# Side-chain swaps in a minibinder for Hcp

Our target is the type VI secretion system tube protein Hcp.

Target sequence: MQHAFLSIDTIKGESHDDKHTDWVEIKSFSQDLLQPRSATASTAGGQSAARVNLSPIEIVKSIDLSTTALNQACANGTTFPKARIEFMRADKDGNAINYYLVELMNVLVHRVTTTVDEDGMPQEVVQLSFGAIKWTYNQQKPEGGVGGKAVAQWSATKNIPNYTV

Starting minibinder: DEEELLREIRNMGYQLIIAANMIKELAKAVREGDGEKVKELREAIEDYKEMYRDYLELLEELREMRRRAAQ

Predicted structure:
Amino acid sequence: MQHAFLSIDTIKGESHDDKHTDWVEIKSFSQDLLQPRSATASTAGGQSAARVNLSPIEIVKSIDLSTTALNQACANGTTFPKARIEFMRADKDGNAINYYLVELMNVLVHRVTTTVDEDGMPQEVVQLSFGAIKWTYNQQKPEGGVGGKAVAQWSATKNIPNYTV
Amino acid sequence: DEEELLREIRNMGYQLIIAANMIKELAKAVREGDGEKVKELREAIEDYKEMYRDYLELLEELREMRRRAAQ
Repeated sequence: MQHAFLSIDTIKGESHDDKHTDWVEIKSFSQDLLQPRSATASTAGGQSAARVNLSPIEIVKSIDLSTTALNQACANGTTFPKARIEFMRADKDGNAINYYLVELMNVLVHRVTTTVDEDGMPQEVVQLSFGAIKWTYNQQKPEGGVGGKAVAQWSATKNIPNYTV
Repeated sequence: DEEELLREIRNMGYQLIIAANMIKELAKAVREGDGEKVKELREAIEDYKEMYRDYLELLEELREMRRRAAQ
């Protein structure tokens, strides 16, 4: 994976990246959206709500400064107003650019799993549930420079295509 | 199929927790004198009610699935 960084309001990691100072460096990202087929018209005499099923976002990270804050947030059931995940790649000149961005509102740290791999390197798997999500893709022009931007959004809280809670 | 439905139920539970936390924070703001939050609080309560109704429908769907599998 090229470089990816996580920011959750008030939680600090250990990134020394010029554009992501004190962000959490992440090794892996996973996201799953499912439009269920289970809705039927046979219950309650009306249309069943067809909510998209948004599984928690799963990230993998090393143990770092953010570990105790994430453990505490999970134990407390704390929700955070916002979180941000930025994916970086090199452009044709070797400069780091953000090509993919995931923004979250009302973030719940609902699971933290700590393991130690065969090399003795501890890792955490952190699962984040959220009330709203926004995806942004920043296209790079073939000749270099910024191209178009594609955006999508969803509110799980309101069940509408808006980044709001 | 049952595993997928159980996952839907679990994920809706997480959404209910998030919505409840939002209601709690809005209610606190209203108690502390932020009257402009009253509309937001009412909307958050309505959003929670819709989520809860959907959650109950998923639970009933699970009961139906298990009843059919037992026949």

Nothing here is measured: every structure and outcome comes from a computed prediction.

## R to Q at position 7, D to A at 54, L to F at 58

We take the starting design as the reference. Its R7, on helix 1, grazes target L34, N53 and S55. On helix 2, D54 forms a salt bridge with target R51, and L58 has no steady partner.

This variant is predicted to bind far worse, so we discard it. No reliable pose emerges. Alanine cannot form the salt bridge, a plausible cause, though three swaps arrive together.

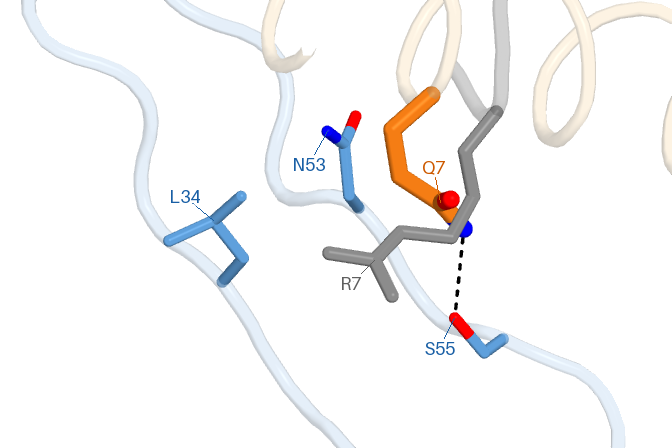
R to Q at position 7 near target L34, N53 and S55, with the old side chain gray, the new orange and the target blue. Throughout, dashed lines are the polar contacts of just the one model drawn; a bond that most other predictions lack is treated as absent in the text.

## D to E at position 47, E to I at 57

Both sit on the binder's helix 2. D47 rests against target T157 and pairs with K158, while E57 brushes target T43.

In silico, affinity falls far below the reference, with no trustworthy pose. Glutamate keeps the charge, so perhaps length matters at 47, or perhaps the isoleucine is responsible.

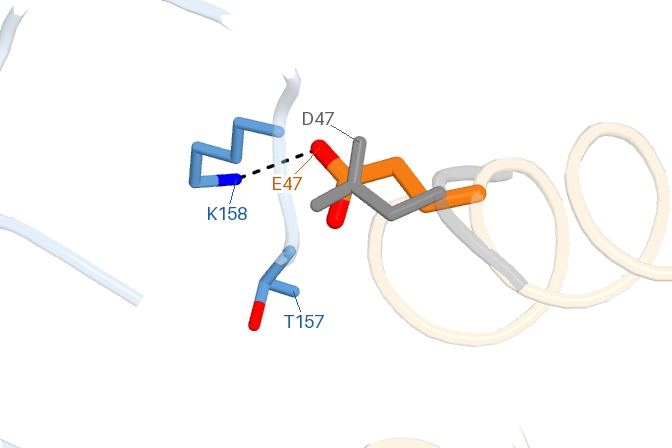
D to E at position 47, beside target T157 and K158.

## R to Q at position 7, M to W at 51, D to W at 54

We revisit the binder's peripheral R7 and salt-bridging D54, along with M51, which leans from helix 2 onto target T157.

With these swaps, predicted binding comes out much weaker. Placement is again uncertain. Two tryptophans may crowd this face, and the charge partner for target R51 is gone.

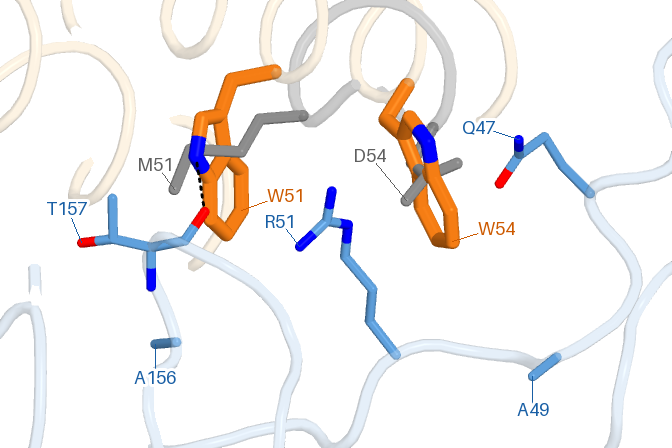
M to W at position 51 and D to W at 54, near target R51, A156 and T157.

## N to T at position 11, E to T at 61

Binder N11, on helix 1, hydrogen-bonds to target N53 and S55. Binder E61, on helix 2, skims target S38.

With this pair included, we expect the binder to underperform the reference. Its T11 bonds to and packs against target N53 but loses S55, while its T61 grazes target T40. Threonine may be too short to bridge both partners.

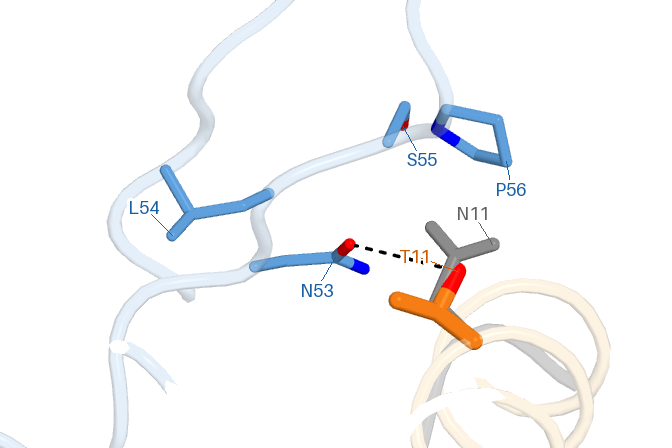
N to T at position 11, beside target N53 and S55.

## I to A at position 18, E to D at 57

Binder I18, on helix 1, nestles against target N106, L108, S129 and F130. Binder E57 hardly reaches the target.

What this variant does to predicted binding is reduce it. Alanine only skims the patch, and D57 has no steady contact. Binder Q15 and N21 lose their hydrogen bonds to the backbone of target F130 and G77, suggesting that isoleucine's bulk helps seat the helix.

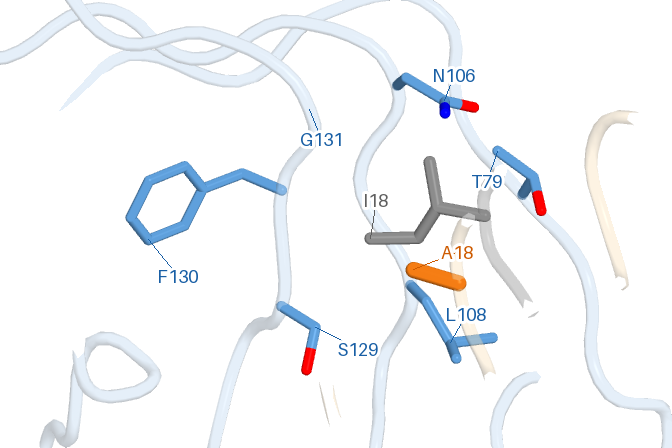
I to A at position 18, facing target N106, L108, S129 and F130.

## D to E at position 1, L to K at 56

Neither binder residue, D1 in the opening loop or L56 on helix 2, steadily touches the target.

This variant is predicted to bind better, and becomes the reference. The new residues make no steady contact either. Binder E8 gains a backbone hydrogen bond with target N53, and binder N11 packs against target L54 and S55. But the previous variant gains those too, so contacts don't explain this result.

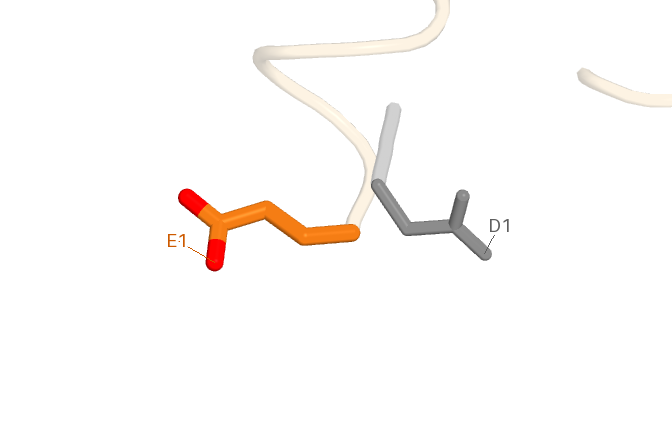
D to E at position 1, with no target residue close enough to show.

## E to Q at position 8, E to R at 43, E to D at 50

Binder E8, on helix 1, lies against target L34 and N53. On helix 2, E43 forms a salt bridge with target K158, and E50 brushes target R51.

In silico, affinity improves, and we carry all three swaps forward. Binder Q8 keeps the backbone bond and adds packing on target P36. Binder R43 gives up the salt bridge, and D50 stays marginal. Neutral glutamine may suit that partly nonpolar loop.

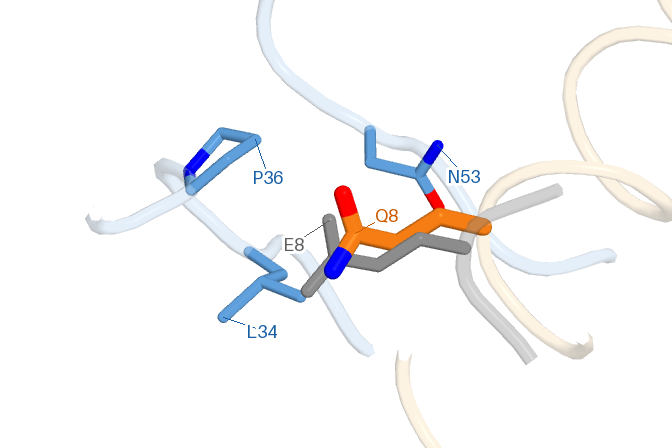
E to Q at position 8, against target L34, P36 and N53.

## Q to E at position 8, I to A at 18, M to Q at 22, D to K at 47

Binder Q8 covers the target's P36 loop, and I18 its L108 patch. Binder M22, on helix 1, touches target V165, and D47 pairs with target K158.

Here, computed binding comes out far weaker, without a dependable pose. Lysine facing lysine and the loss of isoleucine's bulk are both suspects.

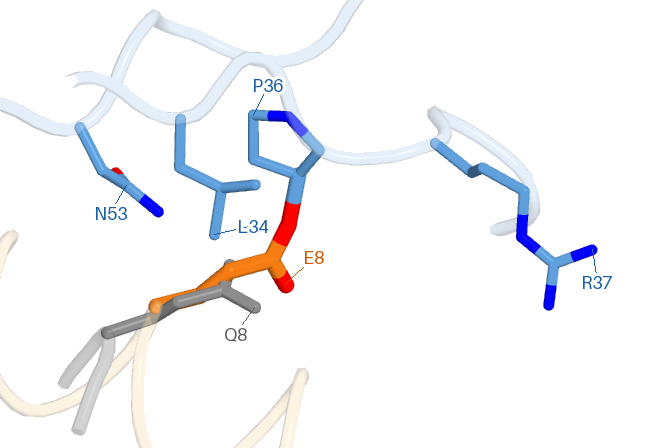
Q to E at position 8, near target L34, P36, R37 and N53.

## M to Q at position 22, E to K at 40, R to E at 43, M to I at 51

Binder M22 rests on target V165. Along helix 2, E40 has no steady partner, R43 grazes target K158, and M51 contacts target R51 and T157.

With these included, the binder is expected to outbind the reference, and replaces it. Its Q22 keeps target V165 and hydrogen-bonds to N106, while its K40 bonds to the target's V165 backbone. Binder I51 retains target T157, and E43 remains peripheral. The new hydrogen bonds probably help, though no swap is isolated.

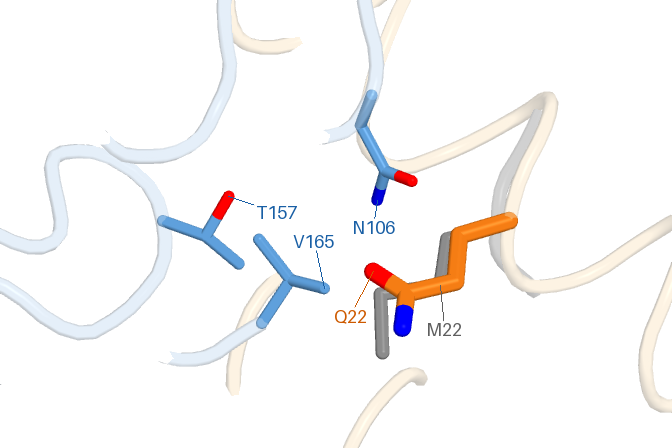
M to Q at position 22, near target N106, T157 and V165.

## Y to I at position 14, D to W at 50, I to T at 51

Binder Y14, on helix 1, covers target P56 and H110. Binder D50 brushes target R51, and I51 meets target T157.

The predicted effect on binding is essentially nothing, so the reference stays. Binder I14 keeps only target H110, and W50 and T51 make glancing contact. These positions seem tolerant, unless the effects cancel.

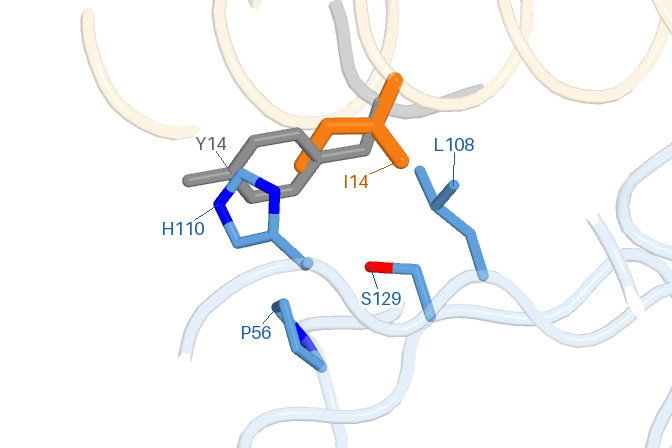
Y to I at position 14, near target P56 and H110.

## Q to S at position 22, D to Q at 47

Binder Q22 engages target N106 and V165, and D47 engages target T157 and K158.

This variant is predicted to bind far worse. Serine keeps the N106 bond but loses V165, as does binder K40. Glutamine packs in aspartate's place without a salt bridge, which suggests the charge matters.

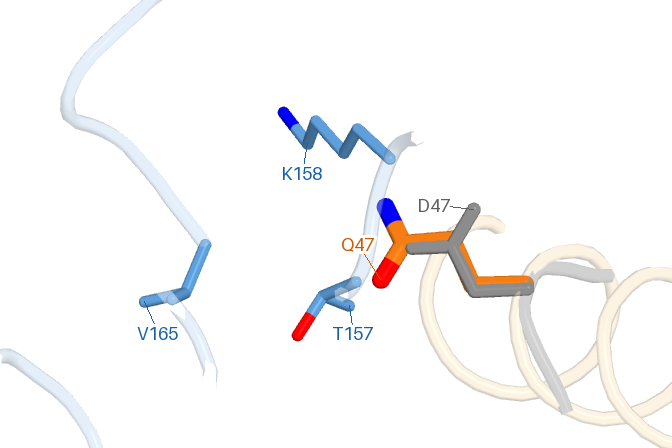
D to Q at position 47, beside target T157 and K158.

## Q to H at position 8, Y to F at 14

Binder Q8 lies on target L34, P36 and N53, and Y14 on target P56 and H110.

In silico, affinity improves, giving us a new reference. Histidine leaves L34 but hydrogen-bonds to the target's R51 backbone, a plausible source of the gain. Phenylalanine keeps tyrosine's packing, so the hydroxyl looks dispensable.

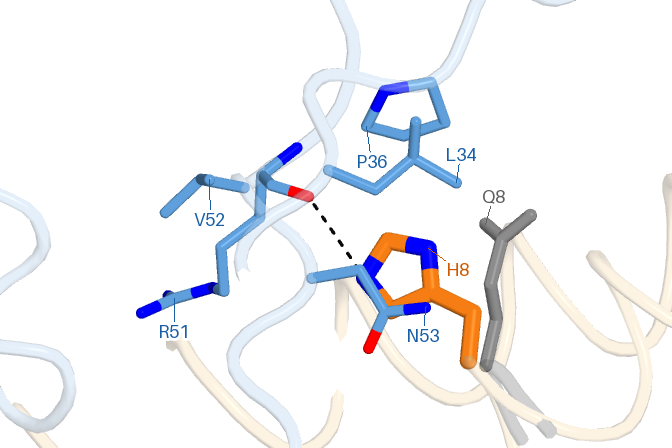
Q to H at position 8, near target P36, R51 and N53.

## E to F at position 4, F to Y at 14

Binder E4, early in helix 1, grazes target L34 and N53, while F14 covers target P56 and H110.

With these swaps, predicted binding comes out weaker. Binder F4 only brushes target L34, and Y14 packs as before. The contacts offer little explanation.

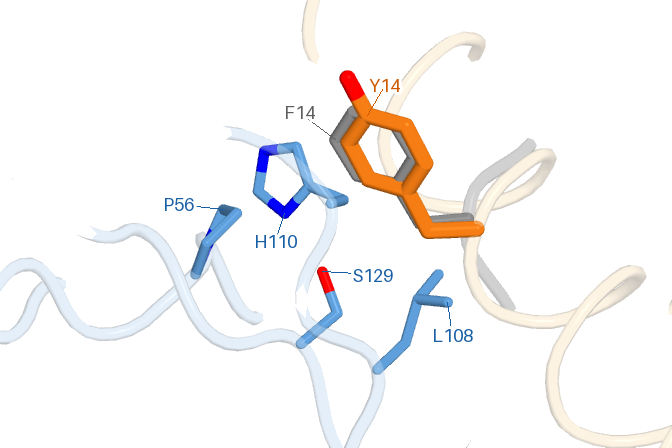
F to Y at position 14, beside target P56 and H110.

## N to Y at position 11, F to Y at 14, Q to M at 22, D to E at 54

Binder N11 bonds to target N53 and S55, and Q22 to target N106. Binder F14 covers target P56 and H110, and D54 pairs with target R51.

Carrying these, the binder is expected to fall far short of the reference. The pose shifts. Binder Y11 loses the N53 bond and M22 the N106 bond, though Y14 and E54 keep their partners. Tyrosine's bulk at 11 may displace the helix.

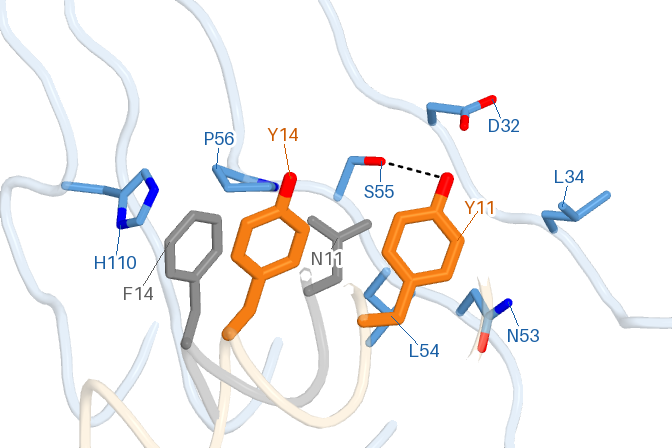
N to Y at position 11 and F to Y at 14, near target N53, S55, P56 and H110.

## H to E at position 8, F to Y at 14, Q to T at 15, D to E at 54

On helix 1, binder H8 and Q15 bond to the backbone of target R51 and F130, respectively. Binder F14 again covers target P56 and H110, and D54 pairs with target R51.

What this variant does to modelled binding is reduce it sharply. Both backbone bonds vanish: binder E8 keeps only target P36, and T15 rests on target T157. Those losses probably outweigh Y14's new bond to target H110, even with E54 preserving the salt bridge.

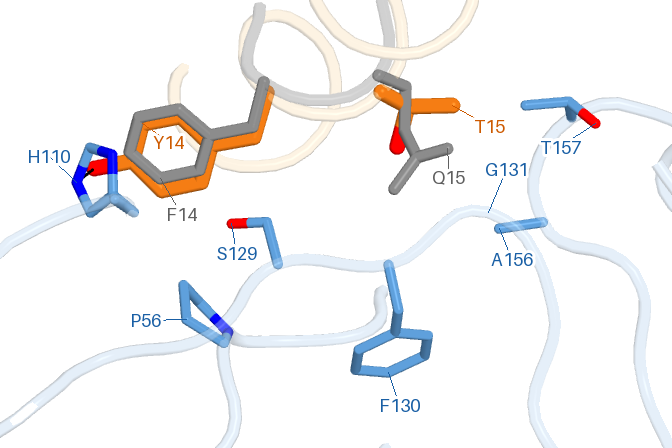
F to Y at position 14 and Q to T at 15, near target H110, F130 and T157.

## R to W at position 7, Q to S at 22

Binder R7 skims target N53 and S55, and Q22 bonds to target N106.

This variant is predicted to bind worse. Tryptophan stays peripheral and serine keeps the bond, so the cause is unclear. The drop is milder than when S22 accompanies Q47, which points further toward aspartate mattering at 47.

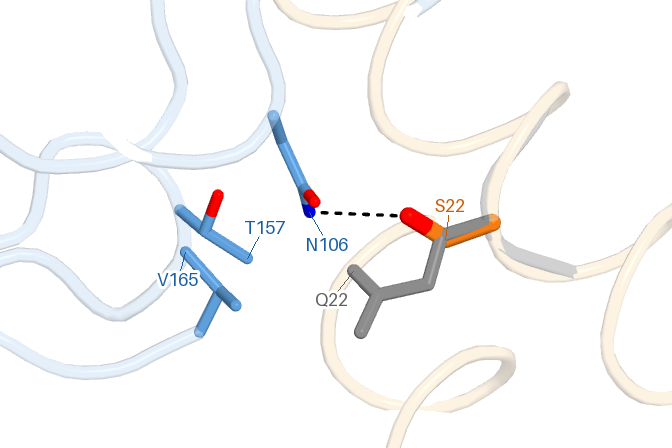
Q to S at position 22, near target N106, T157 and V165.

## E to Q at position 4, I to Y at 18

Binder E4 brushes target L34 and N53, and I18 sits against target L108, S129 and F130.

In silico, affinity declines steeply. Binder Q4 stays marginal. Tyrosine bonds to the backbone of target N106 and G131 but leaves L108, and binder N11 and Q15 lose their bonds to target S55 and F130. The ring likely overfills this site.

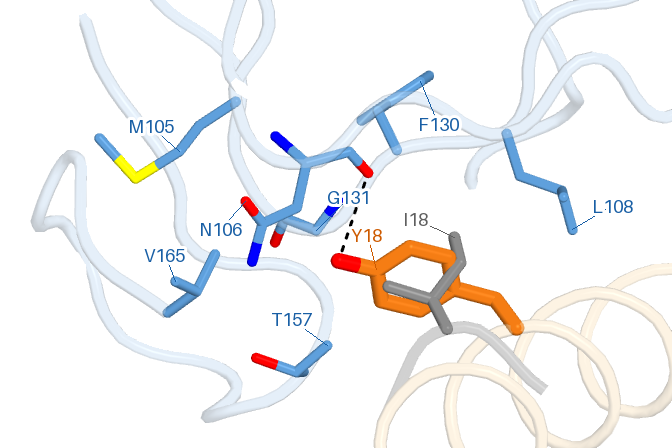
I to Y at position 18, near target N106, L108, F130 and G131.

## What Hcp wants from a binder

Our best design is the variant that introduces H8 and F14. It is predicted to bind far better than the start, with a confidently modelled interface.

Final sequence: EEEELLRHIRNMGFQLIIAANQIKELAKAVREGDGEKVKKLREAIEDYKDIYRDYKELLEELREMRRRAAQ

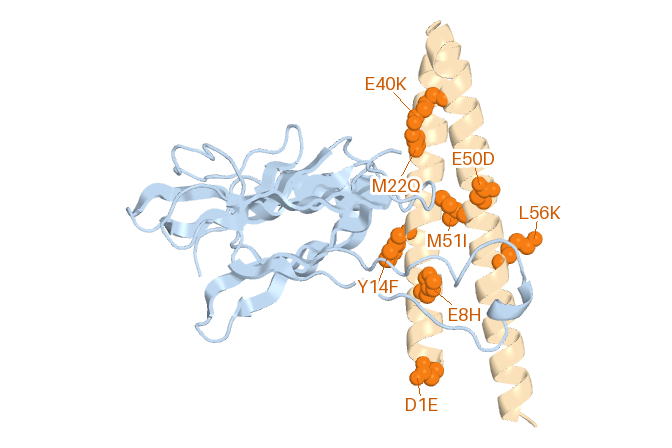
The final complex, with the target pale blue, the binder pale orange and side chains changed from the start as orange spheres.

Since swaps come in groups, these lessons are inferences. On helix 1, the predictions favor a mid-sized hydrophobe at 18, with I17 alongside, against target L108, and phenylalanine at 14 over target P56 and H110. Around these, they favor polar side chains with the right reach: binder H8, Q15 and N21 for the target's backbone, N11 for target N53 and S55, and Q22 for target N106.

On helix 2, they favor aspartates at 47 and 54, facing target K158 and R51, with binder K40 reaching target V165 and I51 resting on target T157. They disfavor removing either acid, shortening Q15, shrinking I18, and placing tyrosine at 11 or 18.